Redesigning a Three-Helix Minibinder Against an AraC Family Transcriptional Regulator

The target is an AraC family transcriptional regulator from Hymenobacter sp., and the sequence used here may be a single domain of it. Proteins of this family typically bind DNA through helix-turn-helix motifs. Every structure and every verdict on binding below was computed, not measured at the bench.

Target sequence: MPTASAPPADHTPPAEPEQLRQWQEVALPHLSDIQFGPAELARLLALSERTLYRRLGELAGLTPAAWLRELRLDYARRLLEDGRFSTVSEVAHACGFATAKHFGTLYTERFGRKPSDYRT

The starting design was a minibinder of 72 residues folded as three helices joined by loops. The model could not place it on the target with any confidence, so its contacts could not be read. It served as the first reference, the design against which each variant was compared. A variant that did better became the new reference.

Starting design: MTIQELFVEMAERVEFPNVRELRRYERGILGAVQRMKDDGSLPERNERAIRELRRILRRKLKEVERRERAAQ

Predicted starting complex, target first:
Amino acid sequence: MPTASAPPADHTPPAEPEQLRQWQEVALPHLSDIQFGPAELARLLALSERTLYRRLGELAGLTPAAWLRELRLDYARRLLEDGRFSTVSEVAHACGFATAKHFGTLYTERFGRKPSDYRT
Amino acid sequence: MTIQELFVEMAERVEFPNVRELRRYERGILGAVQRMKDDGSLPERNERAIRELRRILRRKLKEVERRERAAQ
Repeated sequence: MPTASAPPADHTPPAEPEQLRQWQEVALPHLSDIQFGPAELARLLALSERTLYRRLGELAGLTPAAWLRELRLDYARRLLEDGRFSTVSEVAHACGFATAKHFGTLYTERFGRKPSDYRT
Repeated sequence: MTIQELFVEMAERVEFPNVRELRRYERGILGAVQRMKDDGSLPERNERAIRELRRILRRKLKEVERRERAAQ
């Protein structure tokens, strides 16, 4: 039985979970910069913005802006669970959110739990 | 551990391809510190961490500048 037939179009290679991890490592130190967005990420990765959009769509099913927001929220959750930081405002700013209030709204919508609840 | 200690640790690990990206990173980190000062959440002794952060970035700036000259 020949298996050399063309595989379904759009099948992604097995190395792609490692690629997302590597891109997360590249982005992580920049998350505190509120102005770090899709164009800046593309530049760091030496990709056009169009290629970045296509690749993140393939790898994660997200636009670059949505992927960065998810990364920021996931990082914020880890910081809150760690419990080492003094205030919710510190966590928000470390993750590139302009205000603790807006961060709290986005976090609660995403995870169903208020950032302040980790401190009680 | 404090947020300033995290910023210092992260700065040690970052590689910058050129001066523009180093300056962007510096502005981002200092902007975060300023926002924490503005809302009153900044812990004591942040000036020590800021000095250390600037020392690291100045060292890396010299490294990036050297690399850019060698590429000409």

The first variant carried I3Y, at the start of helix 1. It came out behind in the prediction, and the reference was kept. Tyrosine is bulkier than isoleucine and carries a polar hydroxyl, which may have suited this position less well. With neither version placed confidently, no contact could confirm that.

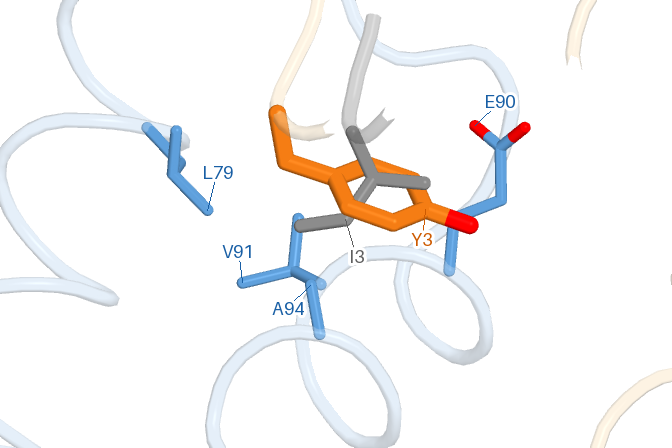
Close-up of I3Y with the old binder laid onto the new pose, showing the old side chain in gray, the new one in orange, and the target's Leu79, Glu90, Val91 and Ala94 in blue. Here and below, any dashes link polar atoms that lie close in one sampled model; the text goes by what most predictions agree on, which may be fewer bonds.

The next variant carried R24K, in helix 2. Predicted binding was essentially unchanged, and the reference stayed as it was. Lysine keeps arginine's positive charge, which may be why the swap mattered so little, although the pose was again too uncertain to show what either side chain met.

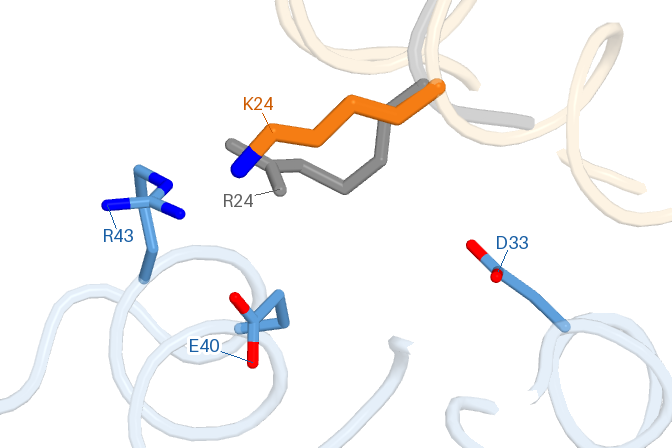
Close-up of R24K with the target's Asp33, Glu40 and Arg43.

D39N, toward the end of helix 2, was then made alone. The variant was predicted to bind more weakly, and the mutation was not kept. Asparagine is close to aspartate in size but has no negative charge, so the charge may have been useful here. No dependable contact was available to test the idea.

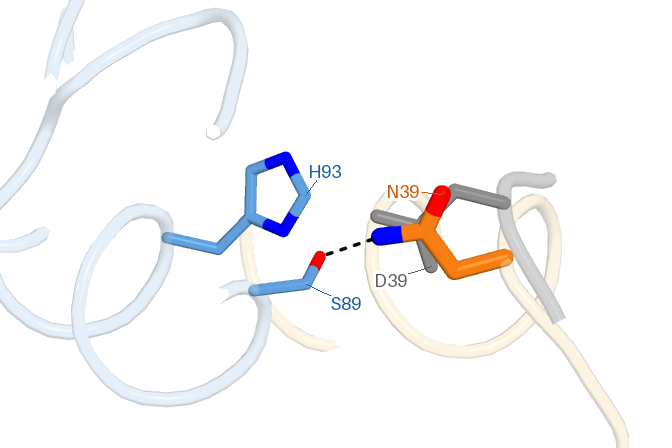
Close-up of D39N with the target's Ser89 and His93.

Another variant combined G28H, I29N and R35Y, all in helix 2. It ranked lower, and the reference was retained. The mutations removed a glycine, a greasy side chain and a positive charge together, so the loss cannot be assigned to any one of them, and the unsettled pose gave no contacts to help.

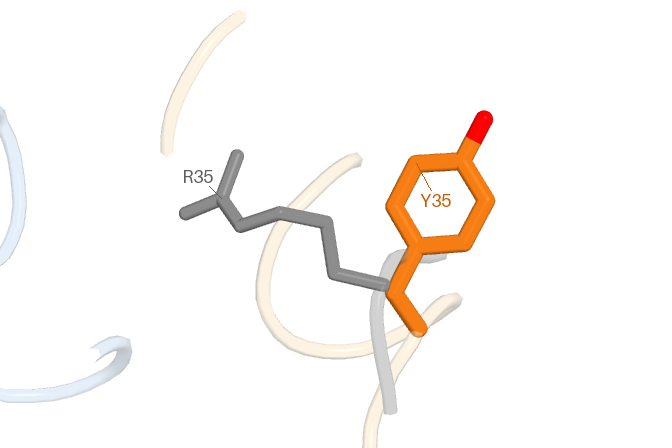
Close-up of R35Y with the old binder laid onto the new pose; no target residue is close enough to be drawn.

T2S, F7N and E52R were combined next, in the leading loop, helix 1 and helix 3. The prediction barely moved, so the reference did not change. F7N replaced a large aromatic ring with a small polar side chain, and E52R reversed a charge, yet nothing came of the set as a whole. Opposing effects could have cancelled out, but the contacts could not show it.

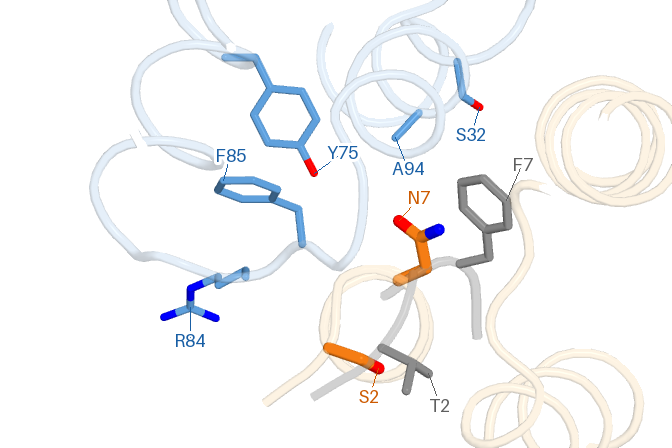
Close-up of F7N and T2S with the target's Ser32, Tyr75, Arg84, Phe85 and Ala94.

R35I returned to position 35 in helix 2, this time alone. Predicted binding was weaker, and the arginine was retained. Isoleucine has neither arginine's positive charge nor its capacity for hydrogen bonds, and the loss of one or both may explain the result. Here too, the placement was too doubtful to reveal a partner.

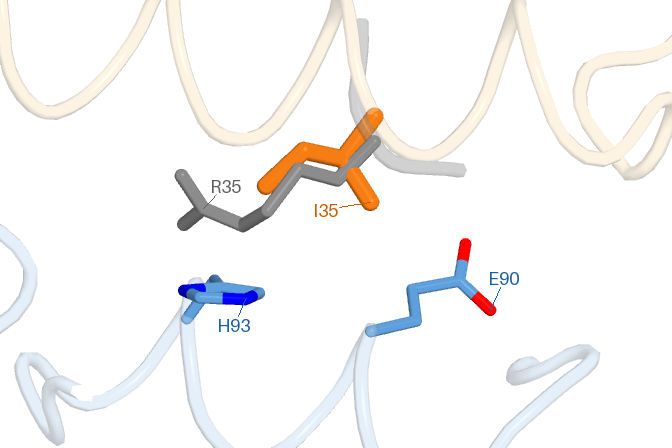
Close-up of R35I with the old binder laid onto the new pose and the target's Glu90 and His93.

F7Q, in helix 1, was also made alone. This variant came out far ahead in the prediction and became the new reference. The model now placed the binder confidently, with Gln7 lightly brushing the target's Pro29, Ser32 and Ala94. Such slight contacts do not account for so large a gain. Polarity alone is not a sufficient answer either, since F7N, made in company, had changed nothing.

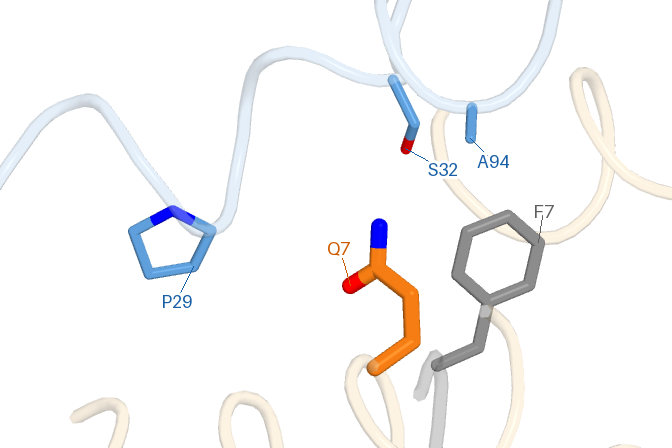
Close-up of F7Q with the target's Pro29, Ser32 and Ala94.

I3W, M10I and M36S were then introduced together, the first two in helix 1 and the third in helix 2. The variant ranked far lower, and the reference was kept. In the reference, Ile3 lay against the target's Leu79, Phe85, Glu90, Val91 and Ala94, Met10 against Leu28 and Pro29, and Met36 against Glu90, His93 and Ala94. The confident placement disappeared with the mutations. All three changed side chains that filled the interface, which may be why the set was so costly, but their separate shares are unknown.

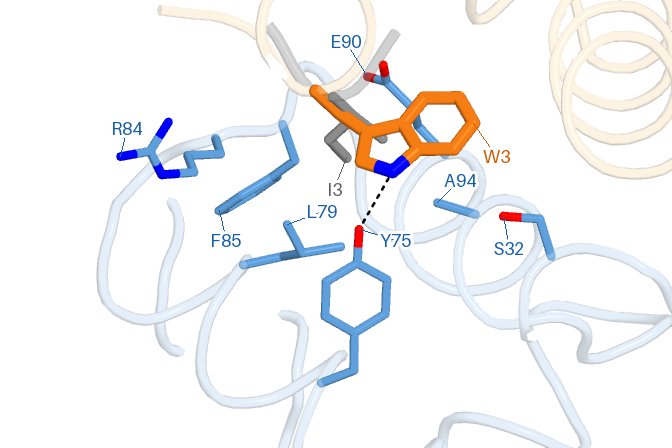
Close-up of I3W with the target's Ser32, Tyr75, Leu79, Arg84, Phe85, Glu90 and Ala94.

The following variant joined I3L in helix 1 to R27I and M36Q in helix 2. It was predicted to bind much more weakly, and none of the mutations was carried forward. Ile3 and Met36 again gave up the contacts just described, while Arg27 had had no lasting contact to lose. Leucine is as greasy as isoleucine but differently shaped, and glutamine is more polar than methionine. Either change might have hurt, and the trial does not separate them.

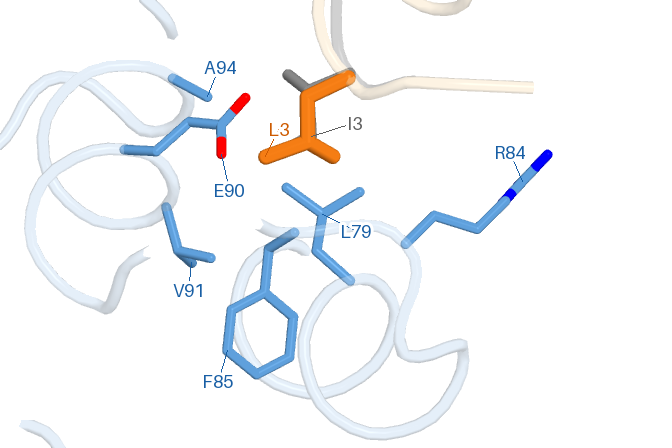
Close-up of I3L with the target's Leu79, Arg84, Phe85, Glu90, Val91 and Ala94.

L6V in helix 1 was combined with E21H and A32K in helix 2. Predicted binding was much weaker, and the reference stood. Leu6 had rested on the target's Tyr75, Glu21 had formed a salt bridge with Arg43, and Ala32 had sat against Ser32. The variant had no trustworthy pose. Histidine cannot supply glutamate's negative charge opposite Arg43, and lysine is far larger than alanine, so both are plausible contributors.

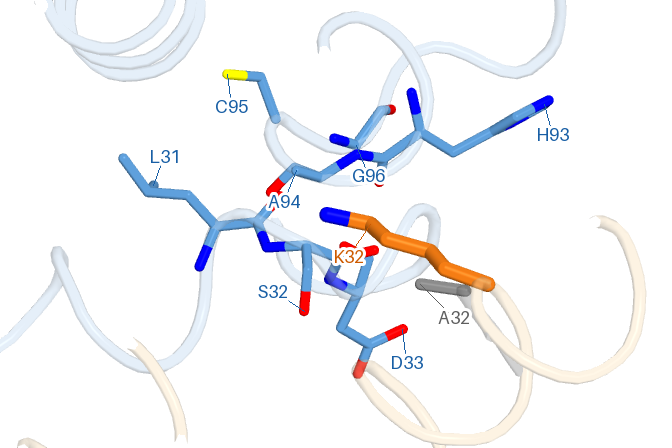
Close-up of A32K, the variant laid onto the earlier design's pose, with the target's Leu31, Ser32, Asp33, His93, Ala94, Cys95 and Gly96.

R27D and A32R in helix 2 were paired with S41A in the loop that follows it. The variant came out far behind in the prediction and was set aside. The binder's Ala32 had adjoined the target's Ser32, and Ser41 had adjoined Ser89; Arg27 had no steady partner. Arginine, like lysine before it, is bulky for a place held by alanine, which may have contributed to the loss of a confident pose.

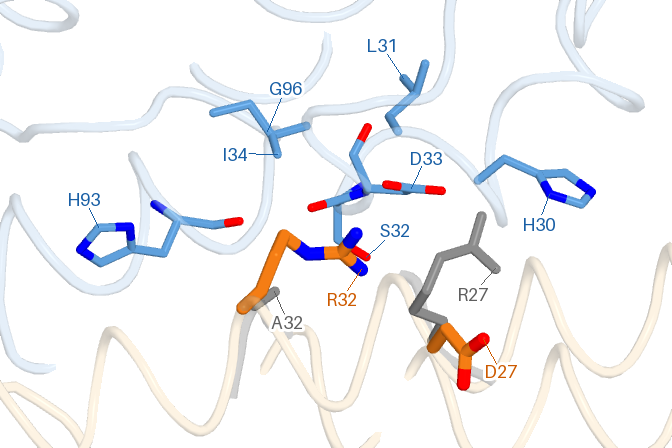
Close-up of A32R and R27D, the variant laid onto the earlier design's pose, with the target's His30, Leu31, Ser32, Asp33, Ile34, His93 and Gly96.

L6F in helix 1 was made along with E21D and R35E in helix 2. It ranked much lower, and the reference was unchanged. Arg35 had hydrogen-bonded to the backbone of the target's Ser32 while lying along Ile34 and His93. Glutamate reverses its charge and is shorter, a likely handicap there. E21D kept the negative charge that faced Arg43 but on a shorter side chain, and L6F enlarged the residue beside Tyr75. The pose became unreliable, so the blame cannot be divided.

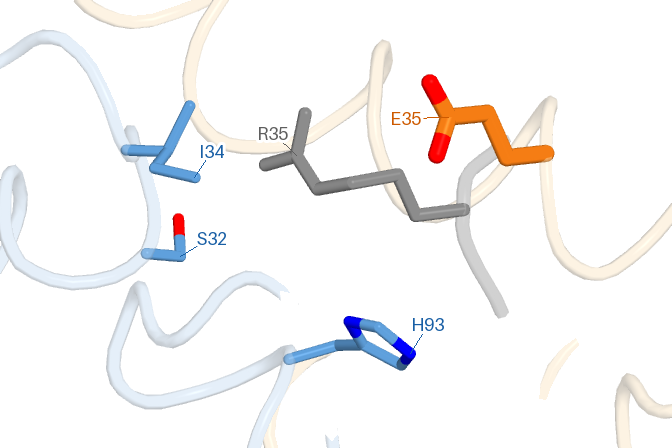
Close-up of R35E, the variant laid onto the earlier design's pose, with the target's Ser32, Ile34 and His93.

R27K, R35Q and D39G were grouped in helix 2. Once more the variant was predicted to bind much more weakly, and the reference was retained. Besides Arg35 and its contacts, the reference had Asp39 hydrogen-bonded to the target's His93. Glycine has no side chain with which to make that bond, and glutamine lacks arginine's charge. Either loss could have unsettled the pose, whereas R27K preserved the charge at a position without a steady contact.

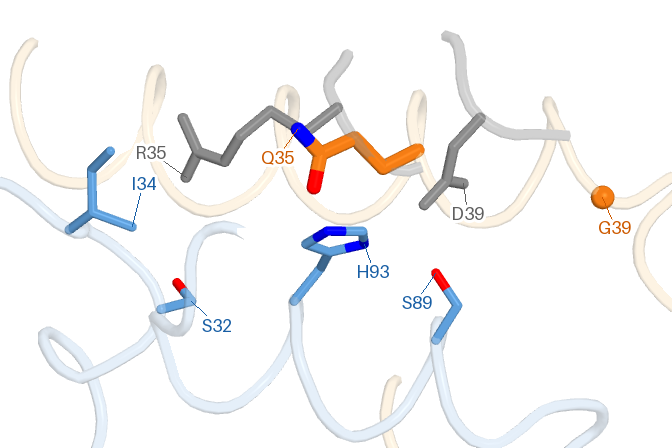
Close-up of R35Q and D39G with the target's Ser32, Ile34, Ser89 and His93.

M1Q changed the first residue of the chain, in the loop before helix 1. The variant ranked higher and became the new reference, carrying F7Q and M1Q. Met1 had reached the target's Arg84 only through its own backbone; Gln1 hydrogen-bonded to the same arginine, and Ile3 now leaned on Arg84 as well. A polar side chain probably suits this charged neighbor better than methionine's greasy one.

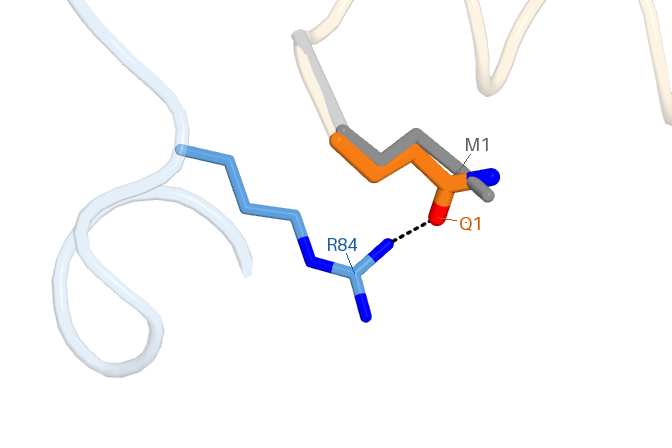
Close-up of M1Q with the target's Arg84.

I29L, in helix 2, exchanged one greasy side chain for another. It came out behind in the prediction, and isoleucine stayed. Ile29 had only grazed the target's Pro29 and Ser32, and Leu29 grazed Ser32 alone. The lost touch on Pro29 may have counted against it, though the contact was faint to begin with.

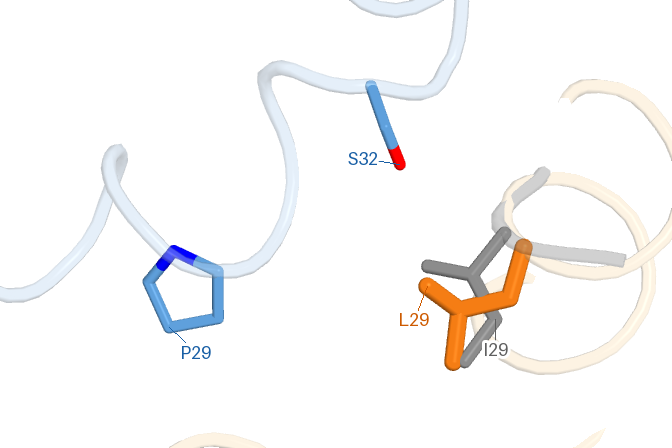
Close-up of I29L with the target's Pro29 and Ser32.

Q4M in helix 1, R23L in helix 2 and K62P in helix 3 were introduced as a set. Predicted binding was stronger, and all three joined the reference. None of these residues had a steady contact with the target before or after. Elsewhere, the binder's Pro17 settled against the target's Leu44, while Glu21 and Arg24 no longer lay along Arg43. These mixed shifts do not explain the gain, nor do they show which mutation mattered.

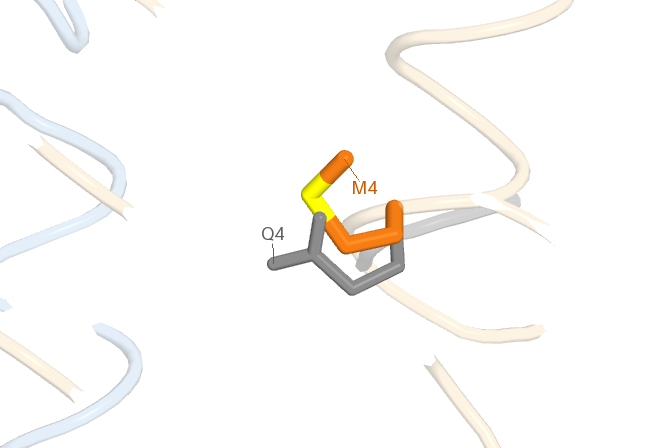
Close-up of Q4M; no target residue is close enough to be drawn.

P43K fell in the loop between helices 2 and 3. The variant was predicted to bind more weakly, and proline was kept. Pro43 had sat against the target's Glu90, whereas Lys43 made only passing contact with Thr87 and Glu90. An opposite charge near Glu90 might have been expected to help, but no salt bridge appeared in the model. Leu6 gained a contact with Phe85 and Ile3 lost its contact with Arg84, so the loss of proline's snug fit is only a likely reason.

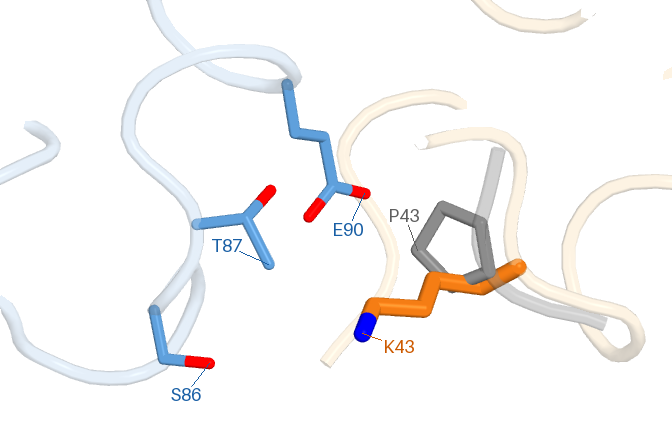
Close-up of P43K with the target's Ser86, Thr87 and Glu90.

R24N in helix 2 was combined with N46D and A49D in helix 3. This variant came out ahead in the prediction, and its mutations entered the reference. Arg24 had formed a salt bridge with the target's Glu40 but stood near the positively charged Arg43. Asn24 gave up the salt bridge and merely skimmed Asp33 and Arg43, while the binder's Arg20 and Glu21 now lay against Arg43. Relief from the repulsion may have helped. Asp46, by contrast, put a negative charge near Glu90, and Asp49 touched nothing steadily, so the gain belongs to the set.

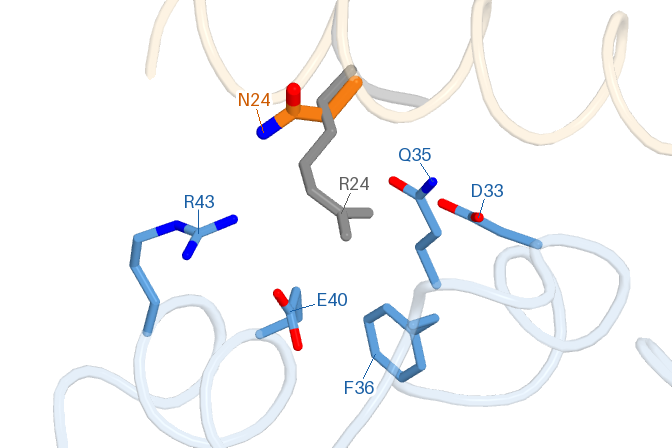
Close-up of R24N with the target's Asp33, Gln35, Phe36, Glu40 and Arg43.

R27I and A32S in helix 2 were joined by D46G in helix 3. The variant ranked far lower, and the reference held. In this reference Arg27 had formed a salt bridge with the target's Asp33, which isoleucine, being uncharged, could not replace. Ser32 kept its contact with the target's Ser32 and added a hydrogen bond to the backbone of His93, and Gly46 removed the negative charge near Glu90. Glu21 also lost its contact with Arg43. The broken salt bridge is the likeliest cause, but it was not tested alone.

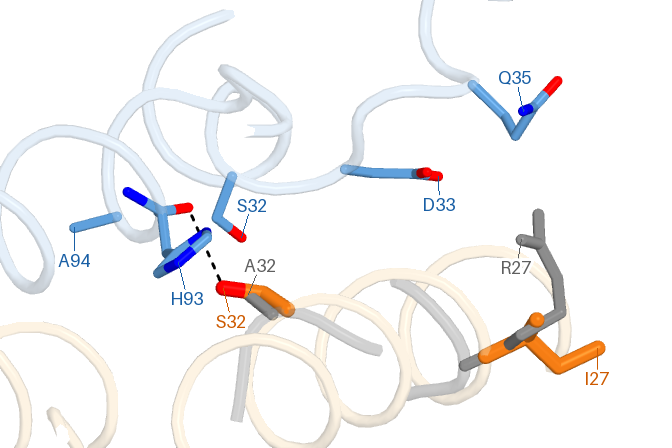
Close-up of A32S and R27I with the target's Ser32, Asp33, Gln35, His93 and Ala94.

The best design overall was therefore the reference carrying M1Q, Q4M, F7Q, R23L, R24N, N46D, A49D and K62P. It ranked far higher than the starting design, and the model placed it confidently.

Final design: QTIMELQVEMAERVEFPNVRELLNYERGILGAVQRMKDDGSLPERDERDIRELRRILRRKLPEVERRERAAQ

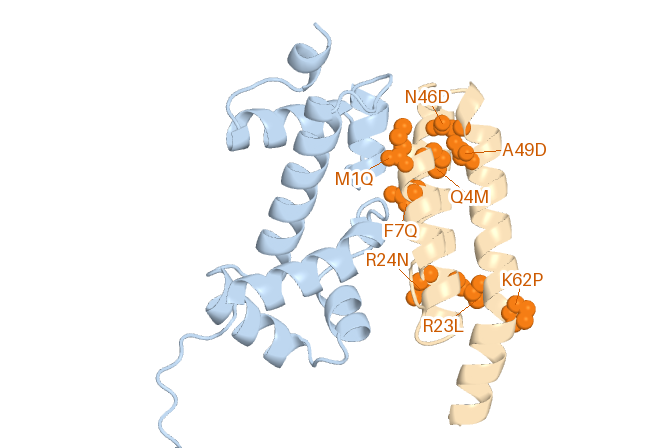
The whole final complex, with the target in pale blue, the binder in pale orange, and the side chains that differ from the start as orange spheres.

Taken together, the predictions favor a binder that offers this target greasy side chains framed by well-placed charges. Ile3 fills the patch formed by Leu79, Phe85, Val91 and Ala94; tyrosine there did worse alone, and tryptophan and leucine did worse in company. Met10 covers Leu28 and Pro29, with Val14 and Tyr25 also against Pro29, and Met36 lies over Glu90, His93 and Ala94. Mutations to Met10 and Met36 were tried only in losing sets, so keeping them is prudent rather than proven.

Among the polar positions, Arg35 has the firmest support: isoleucine did worse alone, and tyrosine, glutamate and glutamine did worse in sets. Asp39, beside His93, also lost ground when changed alone to asparagine. Glu21 opposite Arg43 and Arg27 opposite Asp33 are sensible charge pairs, though evidence for them comes only from combined mutations. At position 1, a polar side chain that can reach Arg84 is favored, and at position 43, proline is favored over lysine.

The predictions also advise against large side chains in place of Ala32, though lysine and arginine were never tested there alone. Position 7 favors glutamine over phenylalanine, for reasons the contacts leave open. Two like-charge pairings remain in the final design, Arg20 near the target's Arg43 and Asp46 near Glu90. In general such pairings are best avoided, but neither was tested alone, so whether relieving them would help is an open question.